User: What is the target?

Expert: It is D,D-heptose 1,7-bisphosphate phosphatase from Gluconobacter, or possibly one domain of it.

User: The target sequence is: MSLRLRRAAVFLDRDGVINQDFGWVGTRERFEWEPGAREAVARMTDNGHHVFIVTNQSGIARGFYSESDLETLMDWVIDSIREYGGTVDDWRYCPMHPDARIARYRGHSADRKPGAGMLIDLLQRWELDPARCVLFGDQPTDMQAAQAAGVRGIMVGPDSLAVLVPEEGVSLYESGGLESARQTAI

The starting design, a 70-residue minibinder, is: MTPEQKRESEWALKQLIKHAGQFALSLDLFLKALKEAGGDVAKVLPIVRKSLEETSANFVAALRAYERTQ

Structure prediction before any mutation:
């Protein structure tokens, strides 16, 4: 089955990649799309990639929005991406922070980037090959999390996600199986 | 500007915007808590002081960093 042979994936940070980072964005009121982000995810989907979102959400730890608020927002985000032809297969967030105001979120978590916990969980659950995956993020901690998981990191900025994810037929990574599998499937 | 100076300026702008948003939320939390406490700053300040100090310092630092790229 060609999709299984193409079990390469794209991991996306949310803030500064999918949406503009206005600081602790946990509700629709503060959410603005990065221009072209939904189209970029649609292109990833059209090229046969699994797409995941992995996001630090310390606004929860600091009490600015709840996990329920975030889940409501992300339902809308994922639905909006689907309307553009993009599929987000799964997502993970880390609500923890060592300086959390709310005690149940105070502490260190392997899931909090630069830790790789969210990436490792998705890699294992979806039986992905890290060498065939890429992460787009806009922070040094995203690059560090990718490296710790054995996943290639690509920095977003100044080039947007839309610019970095080319139209059809162009590799997201030079040695990636995605391009080879895509070209073979034609 | 060189391509490197442009990248540095755009990164600094993104950080300024992010930290402005975080500071604004911390201020909003402080003012809401103060209203609920009937203006009793001594009751509210221990709850929010660290957040206000951190977010305001980060905002000022981001503003200065952005200005240096201009």
């Amino acid at each position: 089955m060609s999709l299984r042979l193409r079990r390469a994936a794209v991991f996306l940070d949310r803030d500064g990649v999918i949406n503009q980072d206005f600081g602790w964005v946990g509700t629709r009121e503060r959410f603005e799309w990065e221009p072209g982000a939904r189209e970029a995810v649609a292109r990833m989907t059209d090229n046969g990639h699994h797409v995941f979102i992995v996001t630090n959400q310390s606004g929860i730890a600091r009490g600015f929005y709840s996990e329920s608020d975030l889940e409501t927002l992300m339902d809308w985000v994922i639905d909006s991406i689907r309307e553009y032809g993009g599929t987000v297969d799964d997502w993970r967030y880390c609500p923890m922070h060592p300086d959390a105001r709310i005690a149940r979120y105070r502490g260190h978590s392997a899931d909090r980037k630069p830790g790789a916990g969210m990436l490792i969980d998705l890699l294992q659950r979806w039986e992905l090959d890290p060498a065939r995956c890429v992460l787009f993020g806009d922070q040094p901690t995203d690059m560090q999390a990718a490296q710790a998981a054995g996943v290639r990191g690509i920095m977003v900025g100044p080039d947007s996600l839309a610019v970095l994810v080319p139209e059809e037929g162009v590799s997201l990574y030079e040695s990636g199986g995605l391009e080879s599998a895509r070209q073979t499937a034609i | 500007m060189t391509p490197e100076q442009k990248r540095e300026s755009e990164w600094a702008l993104k950080q300024l915007i992010k930290h402005a948003g975080q500071f604004a939320l911390s201020l909003d939390l402080f003012l809401k808590a103060l209203k609920e406490a009937g203006g009793d700053v001594a009751k509210v300040l221990p709850i929010v002081r660290k957040s206000l100090e951190e977010t305001s310092a980060n905002f000022v630092a981001a503003l200065r960093a952005y200005e240096r790229t201009q």

Where does it sit?

Expert: Two binder helices lie against a site made mostly of loops. The target offers aromatic F22, W24 and F64, acidic D21, E34, D99, D138 and D159, and basic R30, R62 and R101, along with G23 and P158. All structures here, and all verdicts on whether binding rises, falls or holds, are computed rather than measured.

User: In the binder's first helix, L25 packs against target W24, R30 and F64, and L29 against F64. What do L25H and L29E do?

Expert: The mutant ranks worse than the starting design, which remains the incumbent, or best so far. H25 keeps those neighbors and hydrogen-bonds to target R30, while E29 trades F64 for a salt bridge with target R101. Binder E54 and T55 lose their contacts with target R62 and W24. The new polar bonds apparently do not cover the losses.

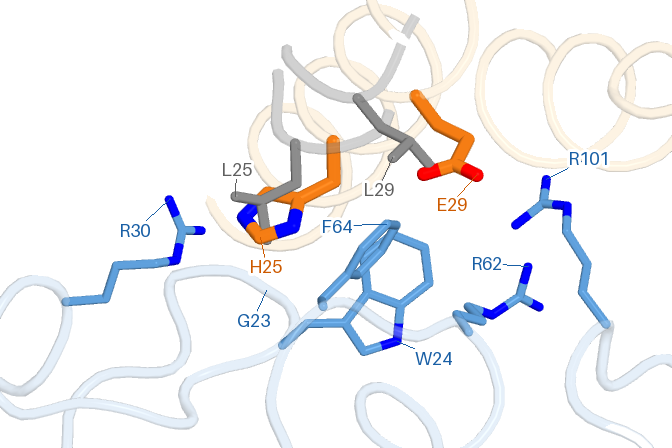
L25H and L29E near target W24, R30, F64 and R101, with old side chains gray, new ones orange and target residues blue. Throughout, dashed lines are the polar contacts of just the one model drawn; the text follows the consensus of the predictions, so the two can differ.

User: Also in the first helix, K14 has no steady contact and G21 grazes target F22, G23 and R30. What about K14W with G21I?

Expert: It ranks far worse, and no reliable pose emerges. Either larger side chain could crowd the interface, especially one replacing a glycine so near the target.

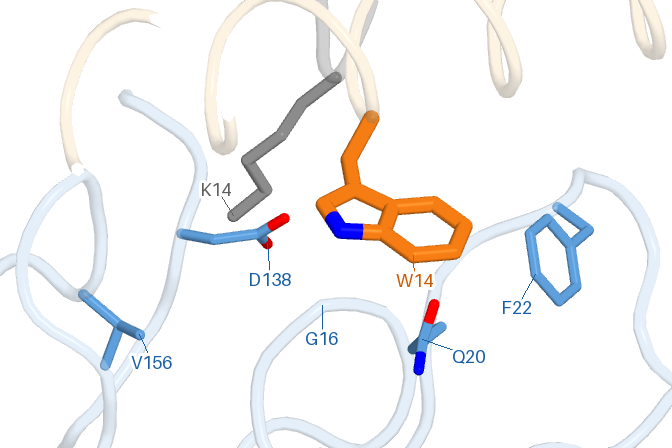
K14W near target G16, F22 and D138.

User: First-helix W11 rests on target D138, and Q22 on target G23 and W24. How do W11S and Q22Y fare?

Expert: Far worse, with the binder's placement uncertain. Serine gives up a broad packing surface and tyrosine may be too bulky, but their effects cannot be separated.

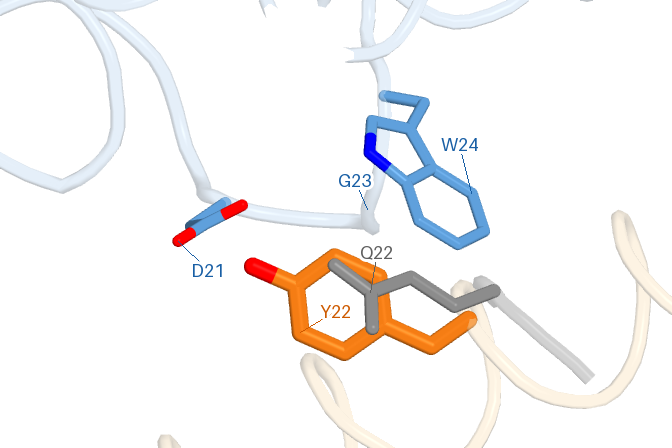
Q22Y beside target D21, G23 and W24.

User: K18, in the same helix, leans on target D21, while K14 lacks a regular partner. Suppose we make K14R and K18R?

Expert: The ranking hardly moves, so the incumbent stays. R14 hydrogen-bonds to the target's G16 backbone and pairs with its D138, and R18 adds a salt bridge to target D21. Arginine suits these acidic loops, yet the added contacts bring no clear gain.

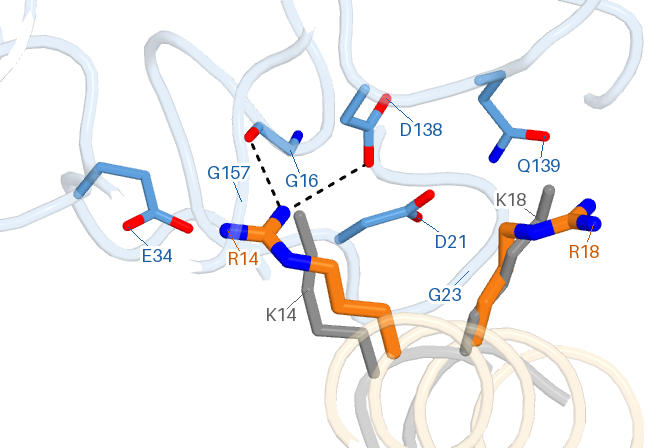
K14R and K18R near target G16, D21 and D138.

User: E10 in the first helix packs against target P158, and E54 in the second forms a salt bridge with target R62. What of E10D and E54K?

Expert: They are predicted to destabilize the complex severely. Neither new residue holds a steady contact. Aspartate is probably too short to reach the proline, and lysine cannot pair with arginine.

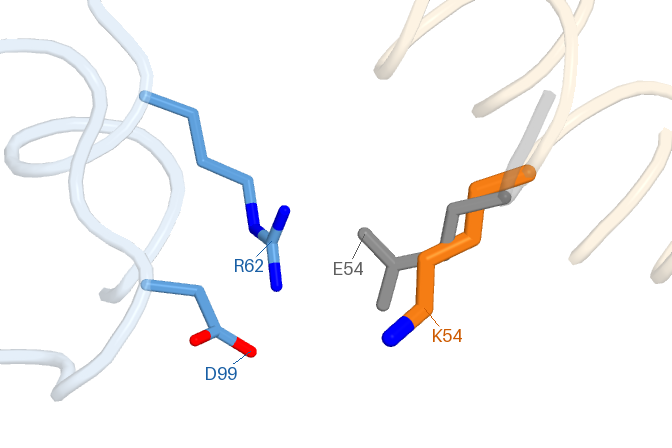
E54K near target R62 and D99.

User: I17 in the first helix lies against target F22. What if I17R accompanies K14L, at the unengaged lysine?

Expert: This one ranks worse. L14 only brushes target G157 and P158, and R17 makes glancing contact with target Q20, D21 and F22. Binder R7 gains a salt bridge with target D159, but losing hydrophobic packing on F22 may matter more.

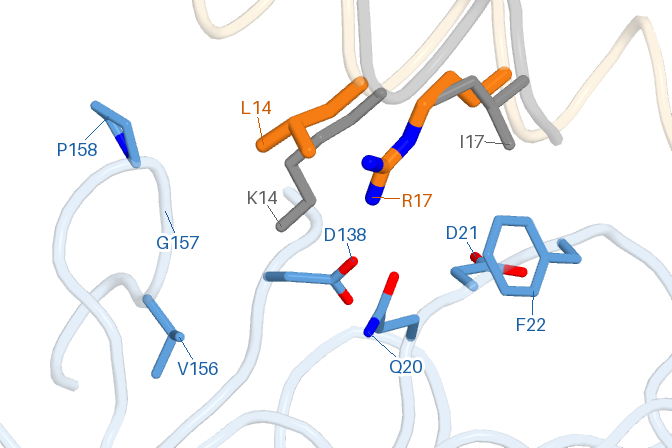
K14L and I17R near target D21, F22, G157 and P158.

User: Q22 meets target G23 and W24, and L29 meets target F64. How about Q22L with L29F?

Expert: The mutant ranks far worse and has no dependable pose. Leucine removes a polar amide and phenylalanine adds bulk, and either might spoil the fit.

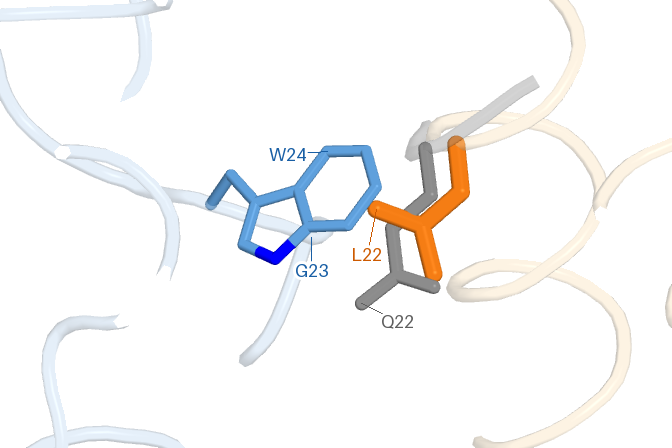
Q22L by target G23 and W24, with the mutant overlaid on the earlier design's pose.

User: And G21I with Q22F, the neighbors facing the target loop from F22 to W24?

Expert: That ranks far worse, again without a credible pose. Both mutants carrying G21I behave this way, which suggests little room there, although neither isolates it.

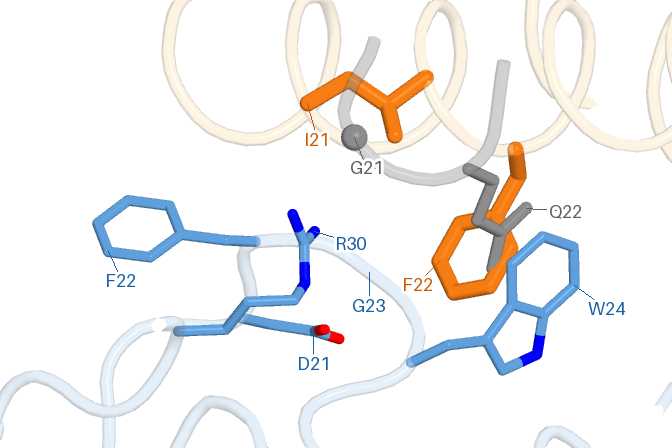
G21I and Q22F beside target F22, G23, W24 and R30.

User: What happens with W11R and Q22D, replacing the residues on target D138 and on target G23 and W24?

Expert: The ranking drops steeply, and the binder cannot be placed with confidence. Aspartate may be too short to pack as glutamine does, but this pair alone cannot assign the blame.

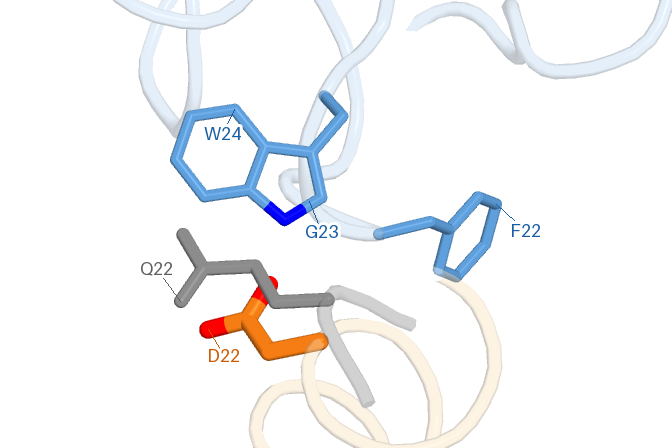
Q22D near target F22, G23 and W24.

User: Take K18H and Q22M, where lysine touches target D21 and glutamine touches target G23 and W24.

Expert: They rank far worse, leaving the pose unresolved. Histidine largely gives up the positive charge beside an acid, and methionine lacks glutamine's polar tip. Either could contribute.

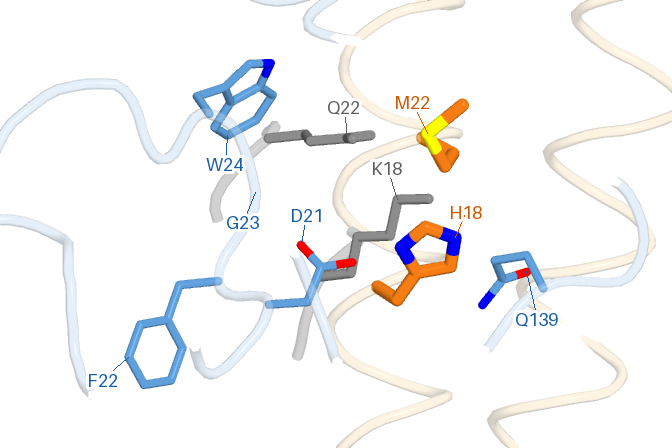
K18H and Q22M near target D21, G23 and W24.

User: What about K18Q, at that D21 contact, with L25N, at the leucine on target W24, R30 and F64?

Expert: A large destabilization is predicted. Q18 still touches target D21, and N25 hydrogen-bonds to target R30 and the backbone of F22 and G23. However, the pose shifts, N25 leaves both W24 and F64, and binder Q22 loses W24. Hydrogen bonds seem a poor substitute for covering these rings.

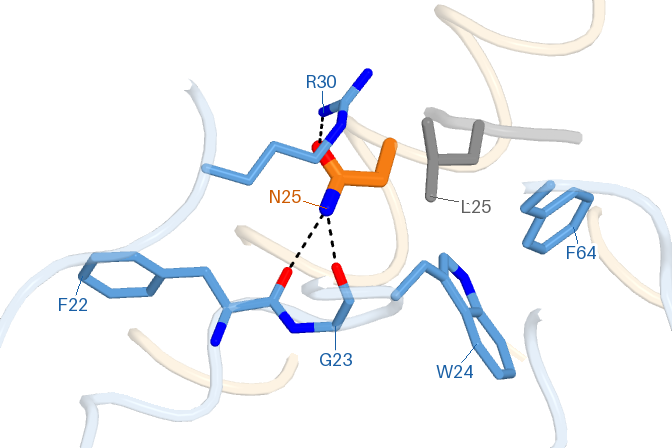
L25N among target F22, G23, W24, R30 and F64.

User: W11 sits on target D138, and S51 in the second helix just grazes target F64. How does W11R with S51D compare?

Expert: It ranks better and becomes the incumbent, so both substitutions carry forward. R11 packs against target P158, and D51 forms a salt bridge with target R62. An acid beside that arginine is a plausible source of the gain, though it is not isolated. Since W11R is acceptable here, Q22D looks the likelier problem in their earlier pairing.

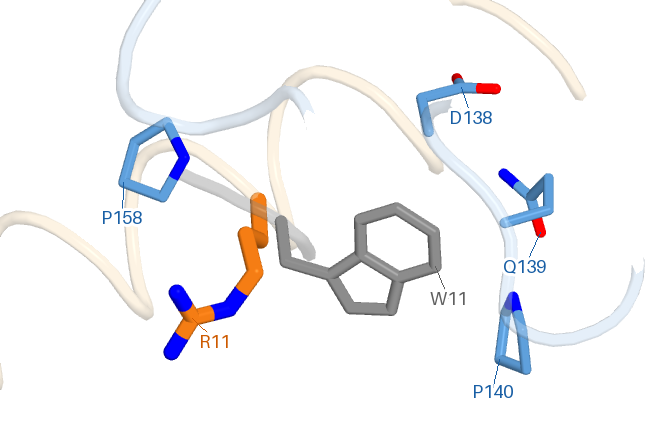
W11R near target D138, Q139 and P158.

User: In this incumbent, Q22 packs against target G23 and W24, and second-helix I47 lightly touches target R101. What do Q22W and I47W do?

Expert: The mutant ranks far worse, with no trustworthy pose. Tryptophan may simply be too large at one or both positions.

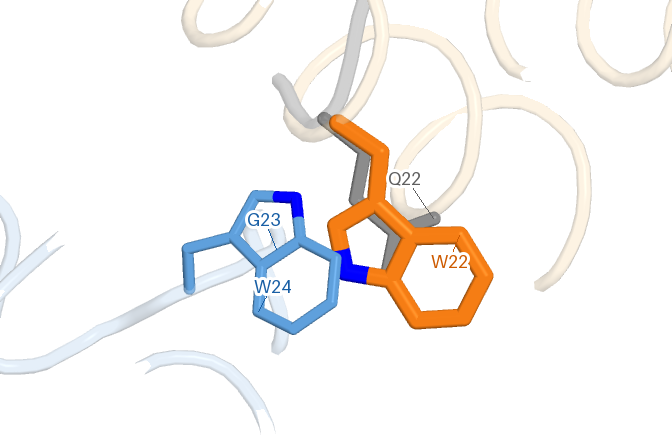
Q22W beside target G23 and W24.

User: K14 now skims target D21 and E34, while second-helix V48 has no steady contact. What about K14R and V48H?

Expert: The pair is predicted to stabilize the complex, and both substitutions enter the new incumbent. R14 hydrogen-bonds to the target's G16 backbone and forms a salt bridge with its E34. H48 finds no steady partner, and binder E54 now lies near the like-charged target D99. The contacts point to R14, but it gave no clear gain alongside K18R, so the surrounding design or H48 may matter too.

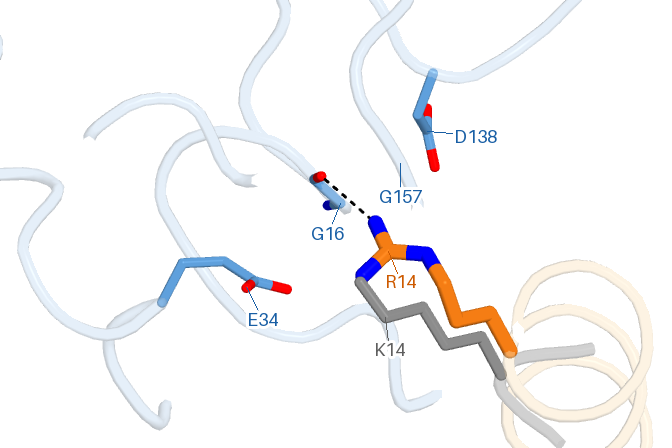
K14R near target G16, E34 and D138.

User: L25 covers target W24, R30 and F64, and its neighbor S26 just reaches W24 and F64. How do L25M and S26T fare?

Expert: About the same, so neither is kept. M25 retains target R30 and F64 but not W24, and T26 remains peripheral. Methionine probably preserves enough hydrophobic contact.

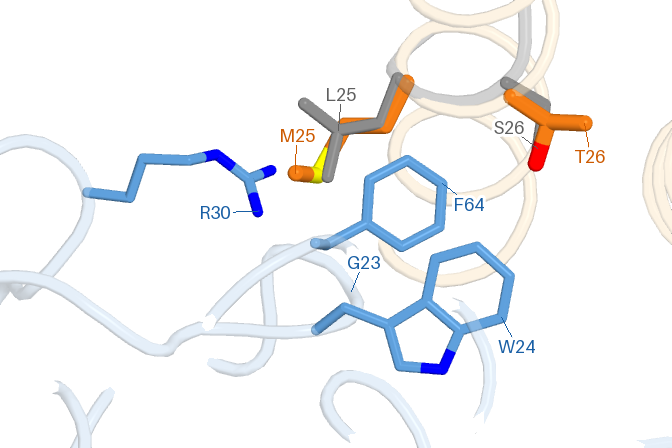
L25M and S26T near target W24, R30 and F64.

User: What if that leucine changes through L25K, along with E54D at the glutamate pairing with target R62?

Expert: This ranks far worse. K25 packs against target W24 and F64 but loses R30, whose charge may repel it. D54 loses the R62 salt bridge while staying near target D99, so the shorter acid seems to keep the repulsion without the attraction.

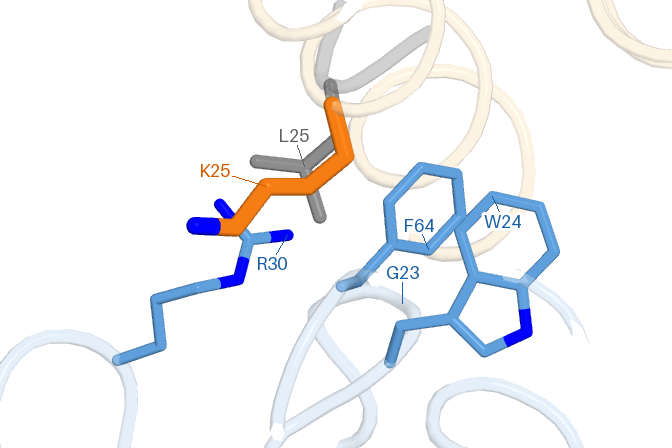
L25K near target W24, R30 and F64.

User: And Q22E with S26T, where glutamine packs against target G23 and W24 and serine grazes W24 and F64?

Expert: The mutant ranks level with the incumbent, which stays. E22 keeps both contacts, and T26 touches only lightly. Glutamate closely matches glutamine's shape and polar tip, which may explain why it is tolerated.

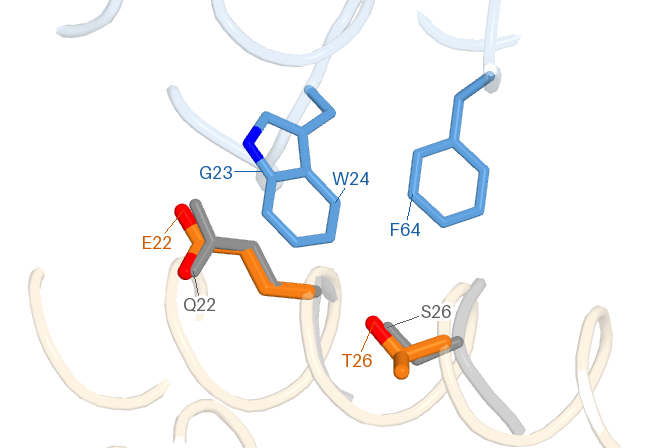
Q22E and S26T near target G23, W24 and F64.

User: Which design is best overall?

Expert: The one carrying W11R, K14R, V48H and S51D. It ranks far better than the start and has a confidently predicted interface.

Its sequence is: MTPEQKRESERALRQLIKHAGQFALSLDLFLKALKEAGGDVAKVLPIHRKDLEETSANFVAALRAYERTQ

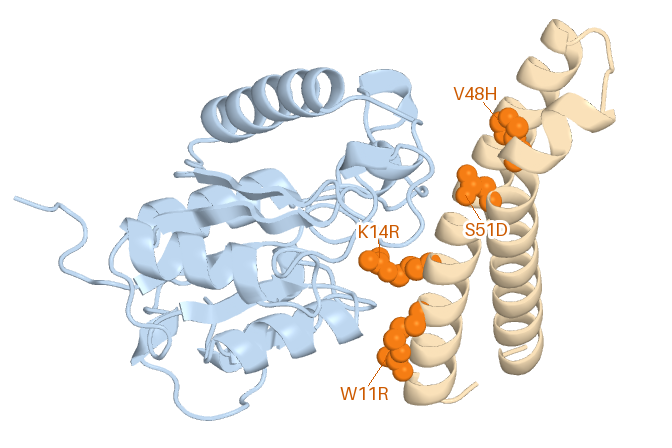
The final complex, with the target pale blue, the binder pale orange and side chains that differ from the start as orange spheres.

User: What does this target want from a binder?

Expert: The predictions favor a hydrophobic center with matched charges around it, though every substitution is paired, so single-position preferences are inferences.

In the first helix, they favor leucine or methionine at 25 and leucine at 29 against target F64, isoleucine at 17 on target F22, and glycine at 21. Position 22 suits glutamine or glutamate against target G23 and W24. Basic R7, R14 and K18 meet target D159, E34 and D21, while E10 and R11 rest on target P158.

In the second helix, they favor acids at 51 and 54 facing target R62, with D51 also reaching target R101 and glutamate supplying the length at 54. K50 pairs with target D99, and T55 packs against target W24.

The changes to avoid are bulk at 21, aromatic, hydrophobic or shortened side chains at 22, polar or charged replacements at 25, and a shorter or positive residue at 54. Extra polar bonds seem not to compensate when the central packing is lost.